# Editing a nanobody against a Limimaricola relaxase domain

How do you grip a surface where oily side chains, charged groups and exposed backbone lie side by side? A binder has to cover the nonpolar parts while offering partners to the polar groups it takes away from water. That is the problem posed by this loop-rich site on a relaxase/mobilization nuclease domain-containing protein from Limimaricola cinnabarinus.

Target sequence: MRAHNREVGDARQLTGYMYKSGAEPLGGSLYWRGRDDLTARLVRLGGGRPFLHITLSLPEGTRASDSVALRMIATELSHRGVDPHAIPWAAVRHTDRTCDHVHVGLTQATFLGRPVDLNLTCAQSHANDRKLRAIF

Starting nanobody (VHH): QVQLVESGGALVQPGGSLRLSCAASGFTISNAILRWYRQAPGKEREWVAGMSKIIGGASYEDSVKGRFTISRDDARNTVYLQMNSLKPEDTAVYYCNVETEDDYWGQGTQVTVSS

Computed backbone of the complex, before any changes:
């Protein structure tokens, strides 16, 4: 199972990546209704900092329930040093796959606008990927 | 239409315990994102604890970890903050925050920890 991440400077671009065809909202530390609302919330909460986009590929051959998928995302964020209740983030699932792919968008600020340095690298992503497999 | 009513704030001696309540009306909390904040005199409001059924689990600001516990009672539509081993630096107005389609706040409840 793999995790990929990148910085995205624009909230509309971030939600464009997340809301590709077939996207189904999962949840997160935010409540939102549709792409435009999520974009507006991310602009308000972003603190003028770049966003992070994380793509998670879940184990093949099974389809996790929405609640299991959200717990996997929260666990991954925690392993990366992200408090899943303190940082704004949102996740969507793509429904047309034989395995689960989820897209997570995060701000680099707390809900009160304090900057947070999220050190999410390729090496860290691979290490956390092994931990996620062990949990499942 | 949403109403949040905090209660349980009091004057308590150091080492004491309090349980704060936040009763919600106008919606059910089962799908809401639940948070507690506090604001000490002369300081900015700070996040204390958060939970949601959607994510699972709870998280705490470092200074309250192991002493405070956020919980919920869906049948009573109420959020709680159990505060143990209280210190003078916990003195603040405590605010309940509930996020649904909108972001709602209570009016706050005063906690004072003093000898």

Every structure and binding outcome here is computed, not measured. Residues are numbered sequentially along each chain, without an antibody numbering scheme. Each candidate is made from, and compared with, the best design so far, called the parent. Edits are always to the binder, and carry forward only when a candidate becomes the parent.

## Ile55 to Val and Ala58 to Phe

In CDR2, Ile55 rests against the target's Gly28, Ser29, His85 and Trp89, while Ala58 grazes His85. What happens when the first shrinks and the second grows?

Prediction: The pair is computed to be unfavorable. The candidate has no reliable placement on the target, so lost packing at 55 cannot be told apart from crowding at 58.

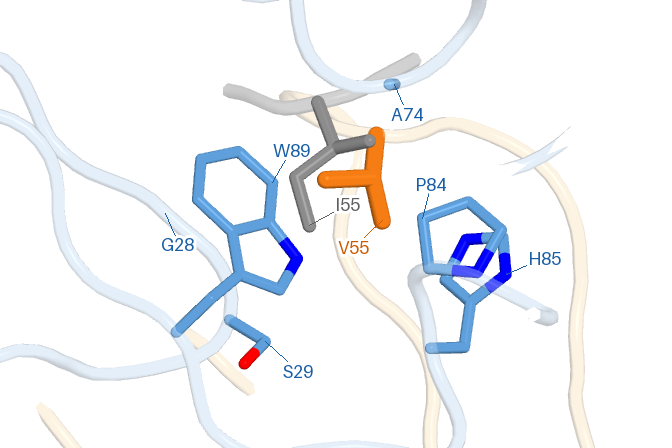
Ile55 to Val near target Gly28, Ser29, His85 and Trp89, with the old side chain gray, the new one orange and target residues blue. These views use one predicted model apiece and draw its polar contacts as dashes; the description keeps to bonds found in a majority of the models.

## Arg35 to Gln and Gly50 to Gln

Arg35 in CDR1 hydrogen-bonds to the backbone of target Ser29 and lies against Phe111. Gly50 in CDR2 only skims target His85. Does glutamine suit these positions?

Prediction: The candidate underperforms in silico. Its binding geometry is uncertain. Glutamine lacks arginine's reach and charge and needs more room than glycine, and either difference could matter.

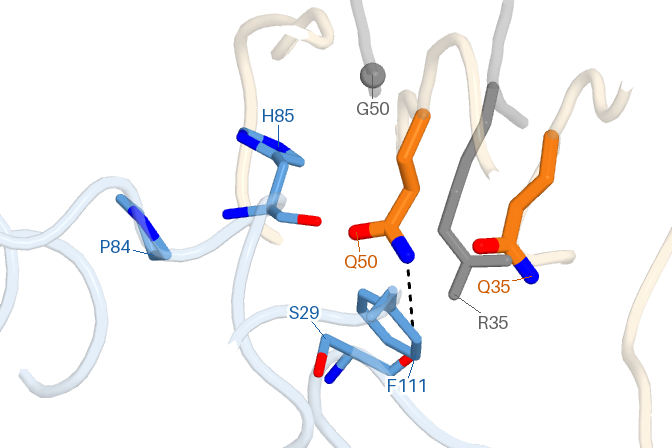
Arg35 to Gln and Gly50 to Gln, with target Ser29, Pro84, His85 and Phe111.

## Ile55 to Thr

Threonine is branched like isoleucine, but smaller and polar. How does it fare in Ile55's place among target Gly28, Ser29, His85 and Trp89?

Prediction: This edit is predicted to destabilize the complex. No dependable structure emerges, but the result suggests that this patch prefers a larger nonpolar surface than threonine offers.

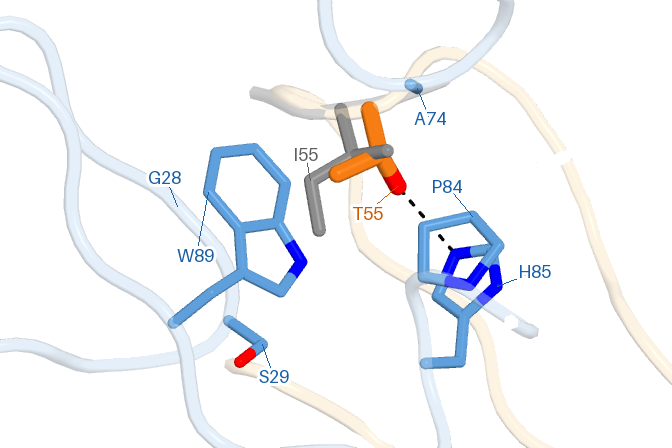
Ile55 to Thr beside target Gly28, Ser29, His85 and Trp89.

## Arg35 to Tyr

Arg35 combines a bond to the target's Ser29 backbone with packing against Phe111. Can tyrosine, with a hydroxyl and a ring, do the same work?

Prediction: Predicted binding is reduced. The new contacts are unresolved, though this single edit points to the value of arginine itself, perhaps because its flexible, charged tip suits backbone carbonyls.

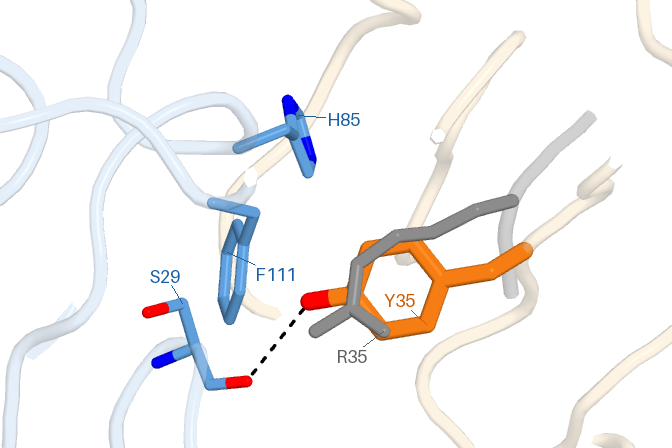
Arg35 to Tyr with target Ser29, His85 and Phe111.

## Ile33 to Pro and Gly50 to Asn

Ile33 in CDR1 leans on target Ser29 and Leu30, and Gly50 sits at the edge of target His85. What follows from a rigid ring at one position and an amide at the other?

Prediction: This candidate underperforms the parent in silico. It cannot be placed with confidence. Proline may distort CDR1, or asparagine may need space that is not there.

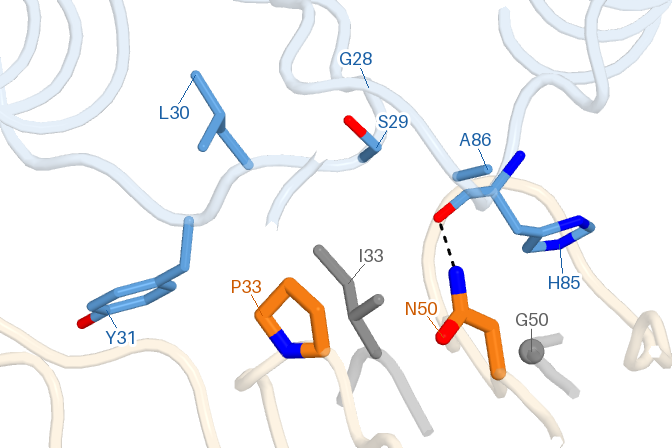
Ile33 to Pro and Gly50 to Asn, with target Ser29, Leu30, His85 and Ala86.

## Arg35 to Ser and Ala58 to Asn

Arg35 reaches target Ser29 and Phe111, whereas Ala58 hardly meets His85. What do small polar side chains do here?

Prediction: Together they are computed to be unfavorable. The model settles on no clear arrangement. Serine may be too short to replace arginine, although asparagine could share the blame.

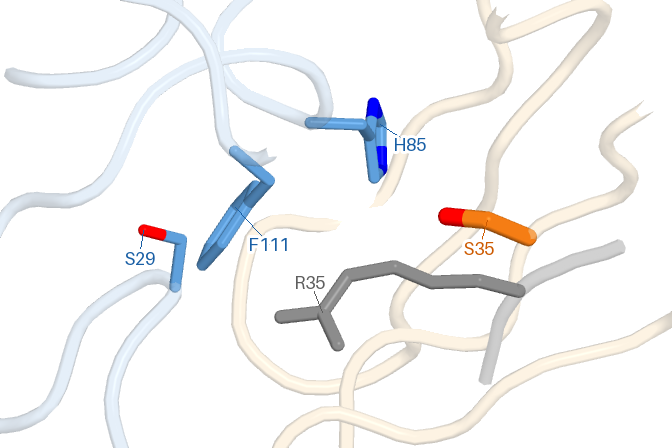
Arg35 to Ser with target Ser29, His85 and Phe111.

## Ile33 to Glu and Gly56 to Arg

Ile33 offers a nonpolar surface to target Ser29 and Leu30, while the backbone of Gly56 in CDR2 hydrogen-bonds to target His85. How does the interface respond to two new charges?

Prediction: The edits are predicted to destabilize the complex. Without a trustworthy structure, the cause stays open. Burying glutamate could be costly, and arginine could disfavor a loop shape that glycine allows.

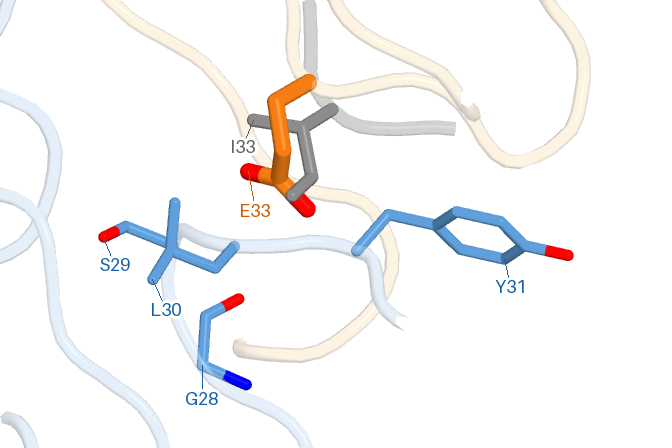
Ile33 to Glu near target Gly28, Ser29, Leu30 and Tyr31.

## Gly57 to Ala and Ala58 to Gly

Gly57 makes a backbone hydrogen bond to target His85, which its neighbor Ala58 only brushes. Does it matter which of these CDR2 positions carries the methyl group?

Prediction: The swap reduces predicted binding. No reliable contacts are available to explain it, though moving a glycine may change how the loop bends.

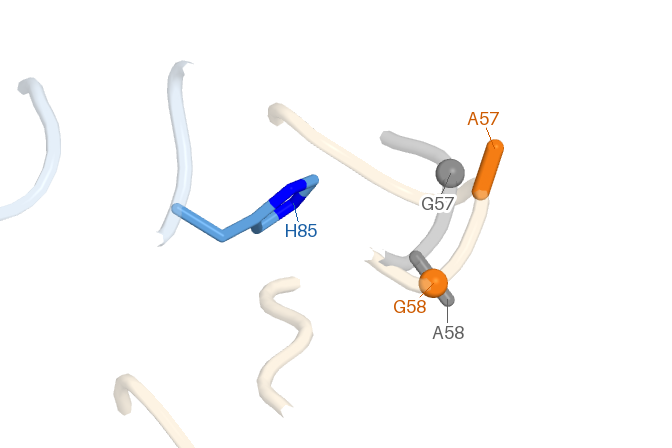
Gly57 to Ala and Ala58 to Gly, laid onto the parent's pose beside target His85.

## Met51 to Ile and Ile55 to Phe

Met51 in CDR2 has only marginal contact with target His85. Ile55 occupies the patch formed by target Gly28, Ser29, His85 and Trp89. What do a branched side chain at 51 and an aromatic ring at 55 bring?

Prediction: The pair is predicted to stabilize the complex, and this candidate becomes the parent.

Phe55 keeps target Gly28, His85 and Trp89, leaves Ser29, and adds Leu70, Ala74 and Pro84. Ile51 remains peripheral. Binder Arg35 and Ser52 gain hydrogen bonds to His85, while Gly56 loses its own. Ile33 also parts from target Leu30, and Glu99 from the backbone of target Tyr31.

The ring probably fills the nonpolar patch more fully, which fits the poorer results with valine and threonine. Still, neither edit is tested alone, so the credit belongs to the pair.

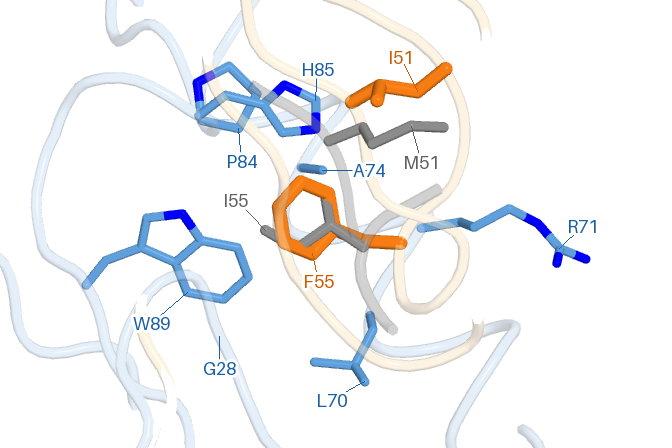
Ile55 to Phe and Met51 to Ile, with target Gly28, Leu70, Ala74, Pro84, His85 and Trp89.

## Gly57 to Leu

In the new parent, Gly57 makes only glancing contact with target His85. What happens when this flexible position takes a sizable nonpolar side chain?

Prediction: Predicted binding is greatly improved, and Leu57 joins Ile51 and Phe55 in the parent.

Leucine settles against target Pro84 and His85. Binder Ile33 now meets His85 too, the Gly50 backbone hydrogen-bonds to it, and Glu99 reaches target Phe111, although Arg35 loses its bond to target Ser29. Leucine likely covers surface that glycine leaves open. The earlier alanine here is not a direct comparison, being shorter, paired with another edit and set in a different parent.

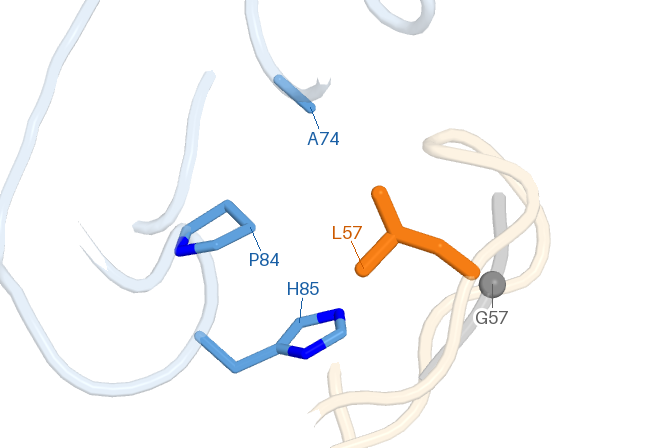
Gly57 to Leu with target Ala74, Pro84 and His85.

## Gly50 to Leu

Gly50 now hydrogen-bonds to target His85 through its backbone. How does the same substitution play out at this glycine?

Prediction: It is computed to be strongly unfavorable. The candidate finds no convincing binding mode. With the backbone so close to His85, there is probably little room for a side chain, in keeping with the glutamine and asparagine candidates.

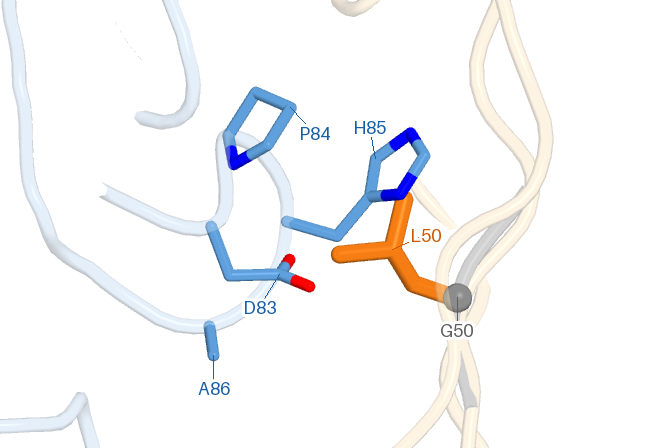
Gly50 to Leu, laid onto the parent's pose near target Asp83, Pro84, His85 and Ala86.

## Ile33 to Leu and Gly50 to Ala

Ile33 touches target Ser29 and His85, and Gly50 holds its backbone bond to His85. What is the effect of moving a branch at 33 and adding one methyl at 50?

Prediction: The candidate underperforms in silico by a wide margin.

Leu33 keeps the same partners, but Ala50 presses against His85 in place of the hydrogen bond. Binder Ser52 loses its backbone bond to His85, and framework Arg45 and Trp47 lose contact with target Leu112 and Asp83, respectively. New contacts from binder Ser59 and Thr100 do not appear to compensate. Even a methyl may upset the fit around His85, though Leu33 could contribute.

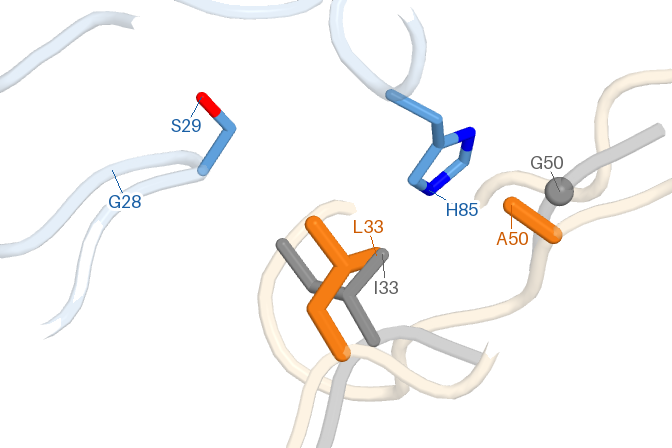
Ile33 to Leu and Gly50 to Ala, with target Gly28, Ser29 and His85.

## Ile51 to Trp

Ile51 scarcely reaches target His85. What does the largest side chain do in its place?

Prediction: Tryptophan is predicted to destabilize the complex severely. The resulting arrangement is uncertain, and isoleucine's minimal target contact does not explain the loss. The bulky ring may disturb the nanobody's own packing beneath CDR2.

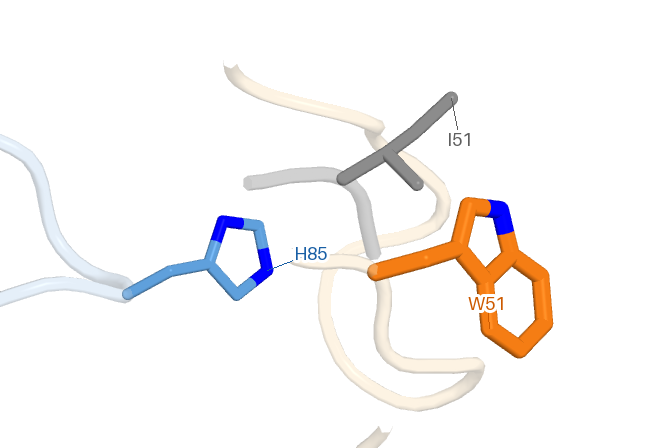
Ile51 to Trp near target His85.

## Ser52 to Arg and Ile54 to Leu

In CDR2, Ser52 hydrogen-bonds to target His85 through both backbone and side chain, while Ile54 rests on target Leu70. How do a long cation and a differently branched hydrocarbon fare?

Prediction: Predicted binding is sharply reduced. No well-defined complex results. Arginine may be too large for serine's place beside His85, but its effect cannot be separated from that of Leu54.

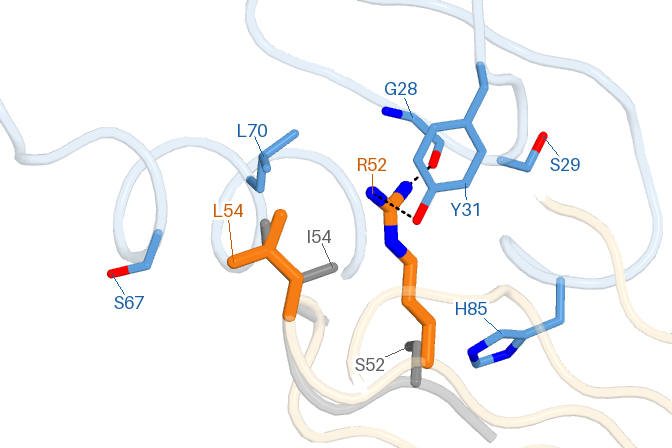
Ser52 to Arg and Ile54 to Leu, with target Ser29, Ser67, Leu70 and His85.

## Ile33 to Ala and Ser52 to Tyr

Ile33 lies against target Ser29 and His85, and Ser52 bonds to that same histidine. Can bulk be moved from position 33 to position 52?

Prediction: The exchange is computed to be highly unfavorable.

Tyr52 contacts Ser29 and His85 and bonds to the backbone of target Pro84, while Ala33 retains only a faint touch on Ser29. The nanobody shifts: Arg35 and Gly50 lose their bonds to His85, and Trp47 leaves target Ala86. Tyrosine's new contacts seem to come at the expense of the surrounding network, though either edit could drive the shift.

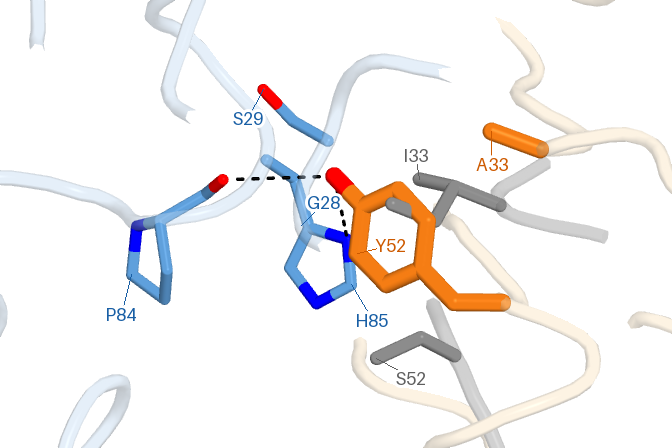
Ser52 to Tyr and Ile33 to Ala, with target Gly28, Ser29, Pro84 and His85.

## Thr100 to Leu and Glu101 to Leu

In CDR3, Thr100 lightly brushes target Tyr31 and Arg41. Glu101 lies against and hydrogen-bonds to Tyr31, forms a salt bridge with target Arg33, and bonds to Arg41 through its backbone. What happens when both become leucine?

Prediction: This candidate outperforms the parent in silico, and both edits are kept.

Both leucines contact Tyr31. Leu101 also lies against target Trp32 and Arg33 and preserves the backbone bond to Arg41. Binder Asn31 gains a backbone bond to target Tyr31, while Ser52 loses its backbone bond to His85. Added nonpolar packing plausibly outweighs the lost polar contacts, since salt bridges near water often contribute little. The share due to each leucine is unknown.

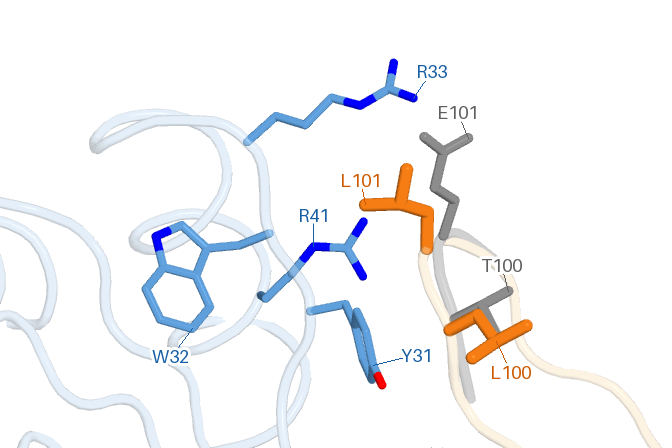
Thr100 to Leu and Glu101 to Leu, with target Tyr31, Trp32, Arg33 and Arg41.

## What this target wants from a binder

The best design carries Met51 to Ile, Ile55 to Phe, Gly57 to Leu, Thr100 to Leu and Glu101 to Leu. It far outperforms the starting nanobody in silico, and its interface is modelled with confidence.

Final nanobody: QVQLVESGGALVQPGGSLRLSCAASGFTISNAILRWYRQAPGKEREWVAGISKIFGLASYEDSVKGRFTISRDDARNTVYLQMNSLKPEDTAVYYCNVELLDDYWGQGTQVTVSS

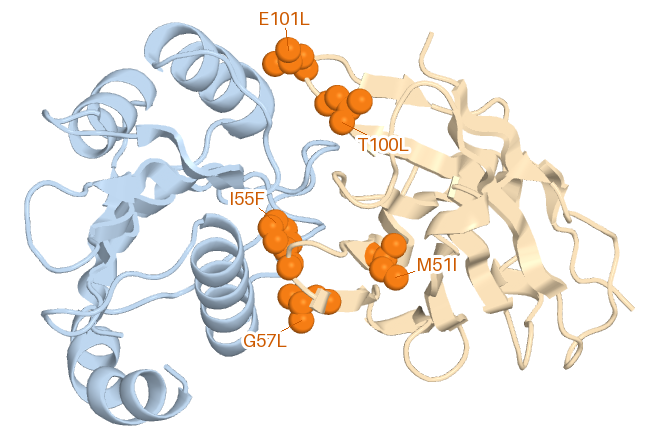
The whole final complex, with the target pale blue, the binder pale orange and side chains that differ from the start as orange spheres.

The predictions favor generous nonpolar side chains in two places. In CDR2, Phe55 and Leu57 together cover the patch around target Ala74, Pro84, His85 and Trp89, with Ile54 on nearby Leu70. In CDR3, Leu100 and Leu101 cover the target stretch from Tyr31 to Arg33. Framework Tyr37, Arg45 and Trp105 gather around target Leu112, and Trp47 meets Asp83 and Ala86, though no candidate edits these positions.

Around target His85, the predictions favor a close fit held by hydrogen bonds: glycine at binder position 50, a small serine at 52 and a long arginine at 35, with Ile33 packed alongside. They disfavor candidates that add bulk at 50 or 52, put tryptophan at 51, shrink residue 55, or replace Arg35 or Ile33, although the evidence at 33 and 52 comes only from paired edits.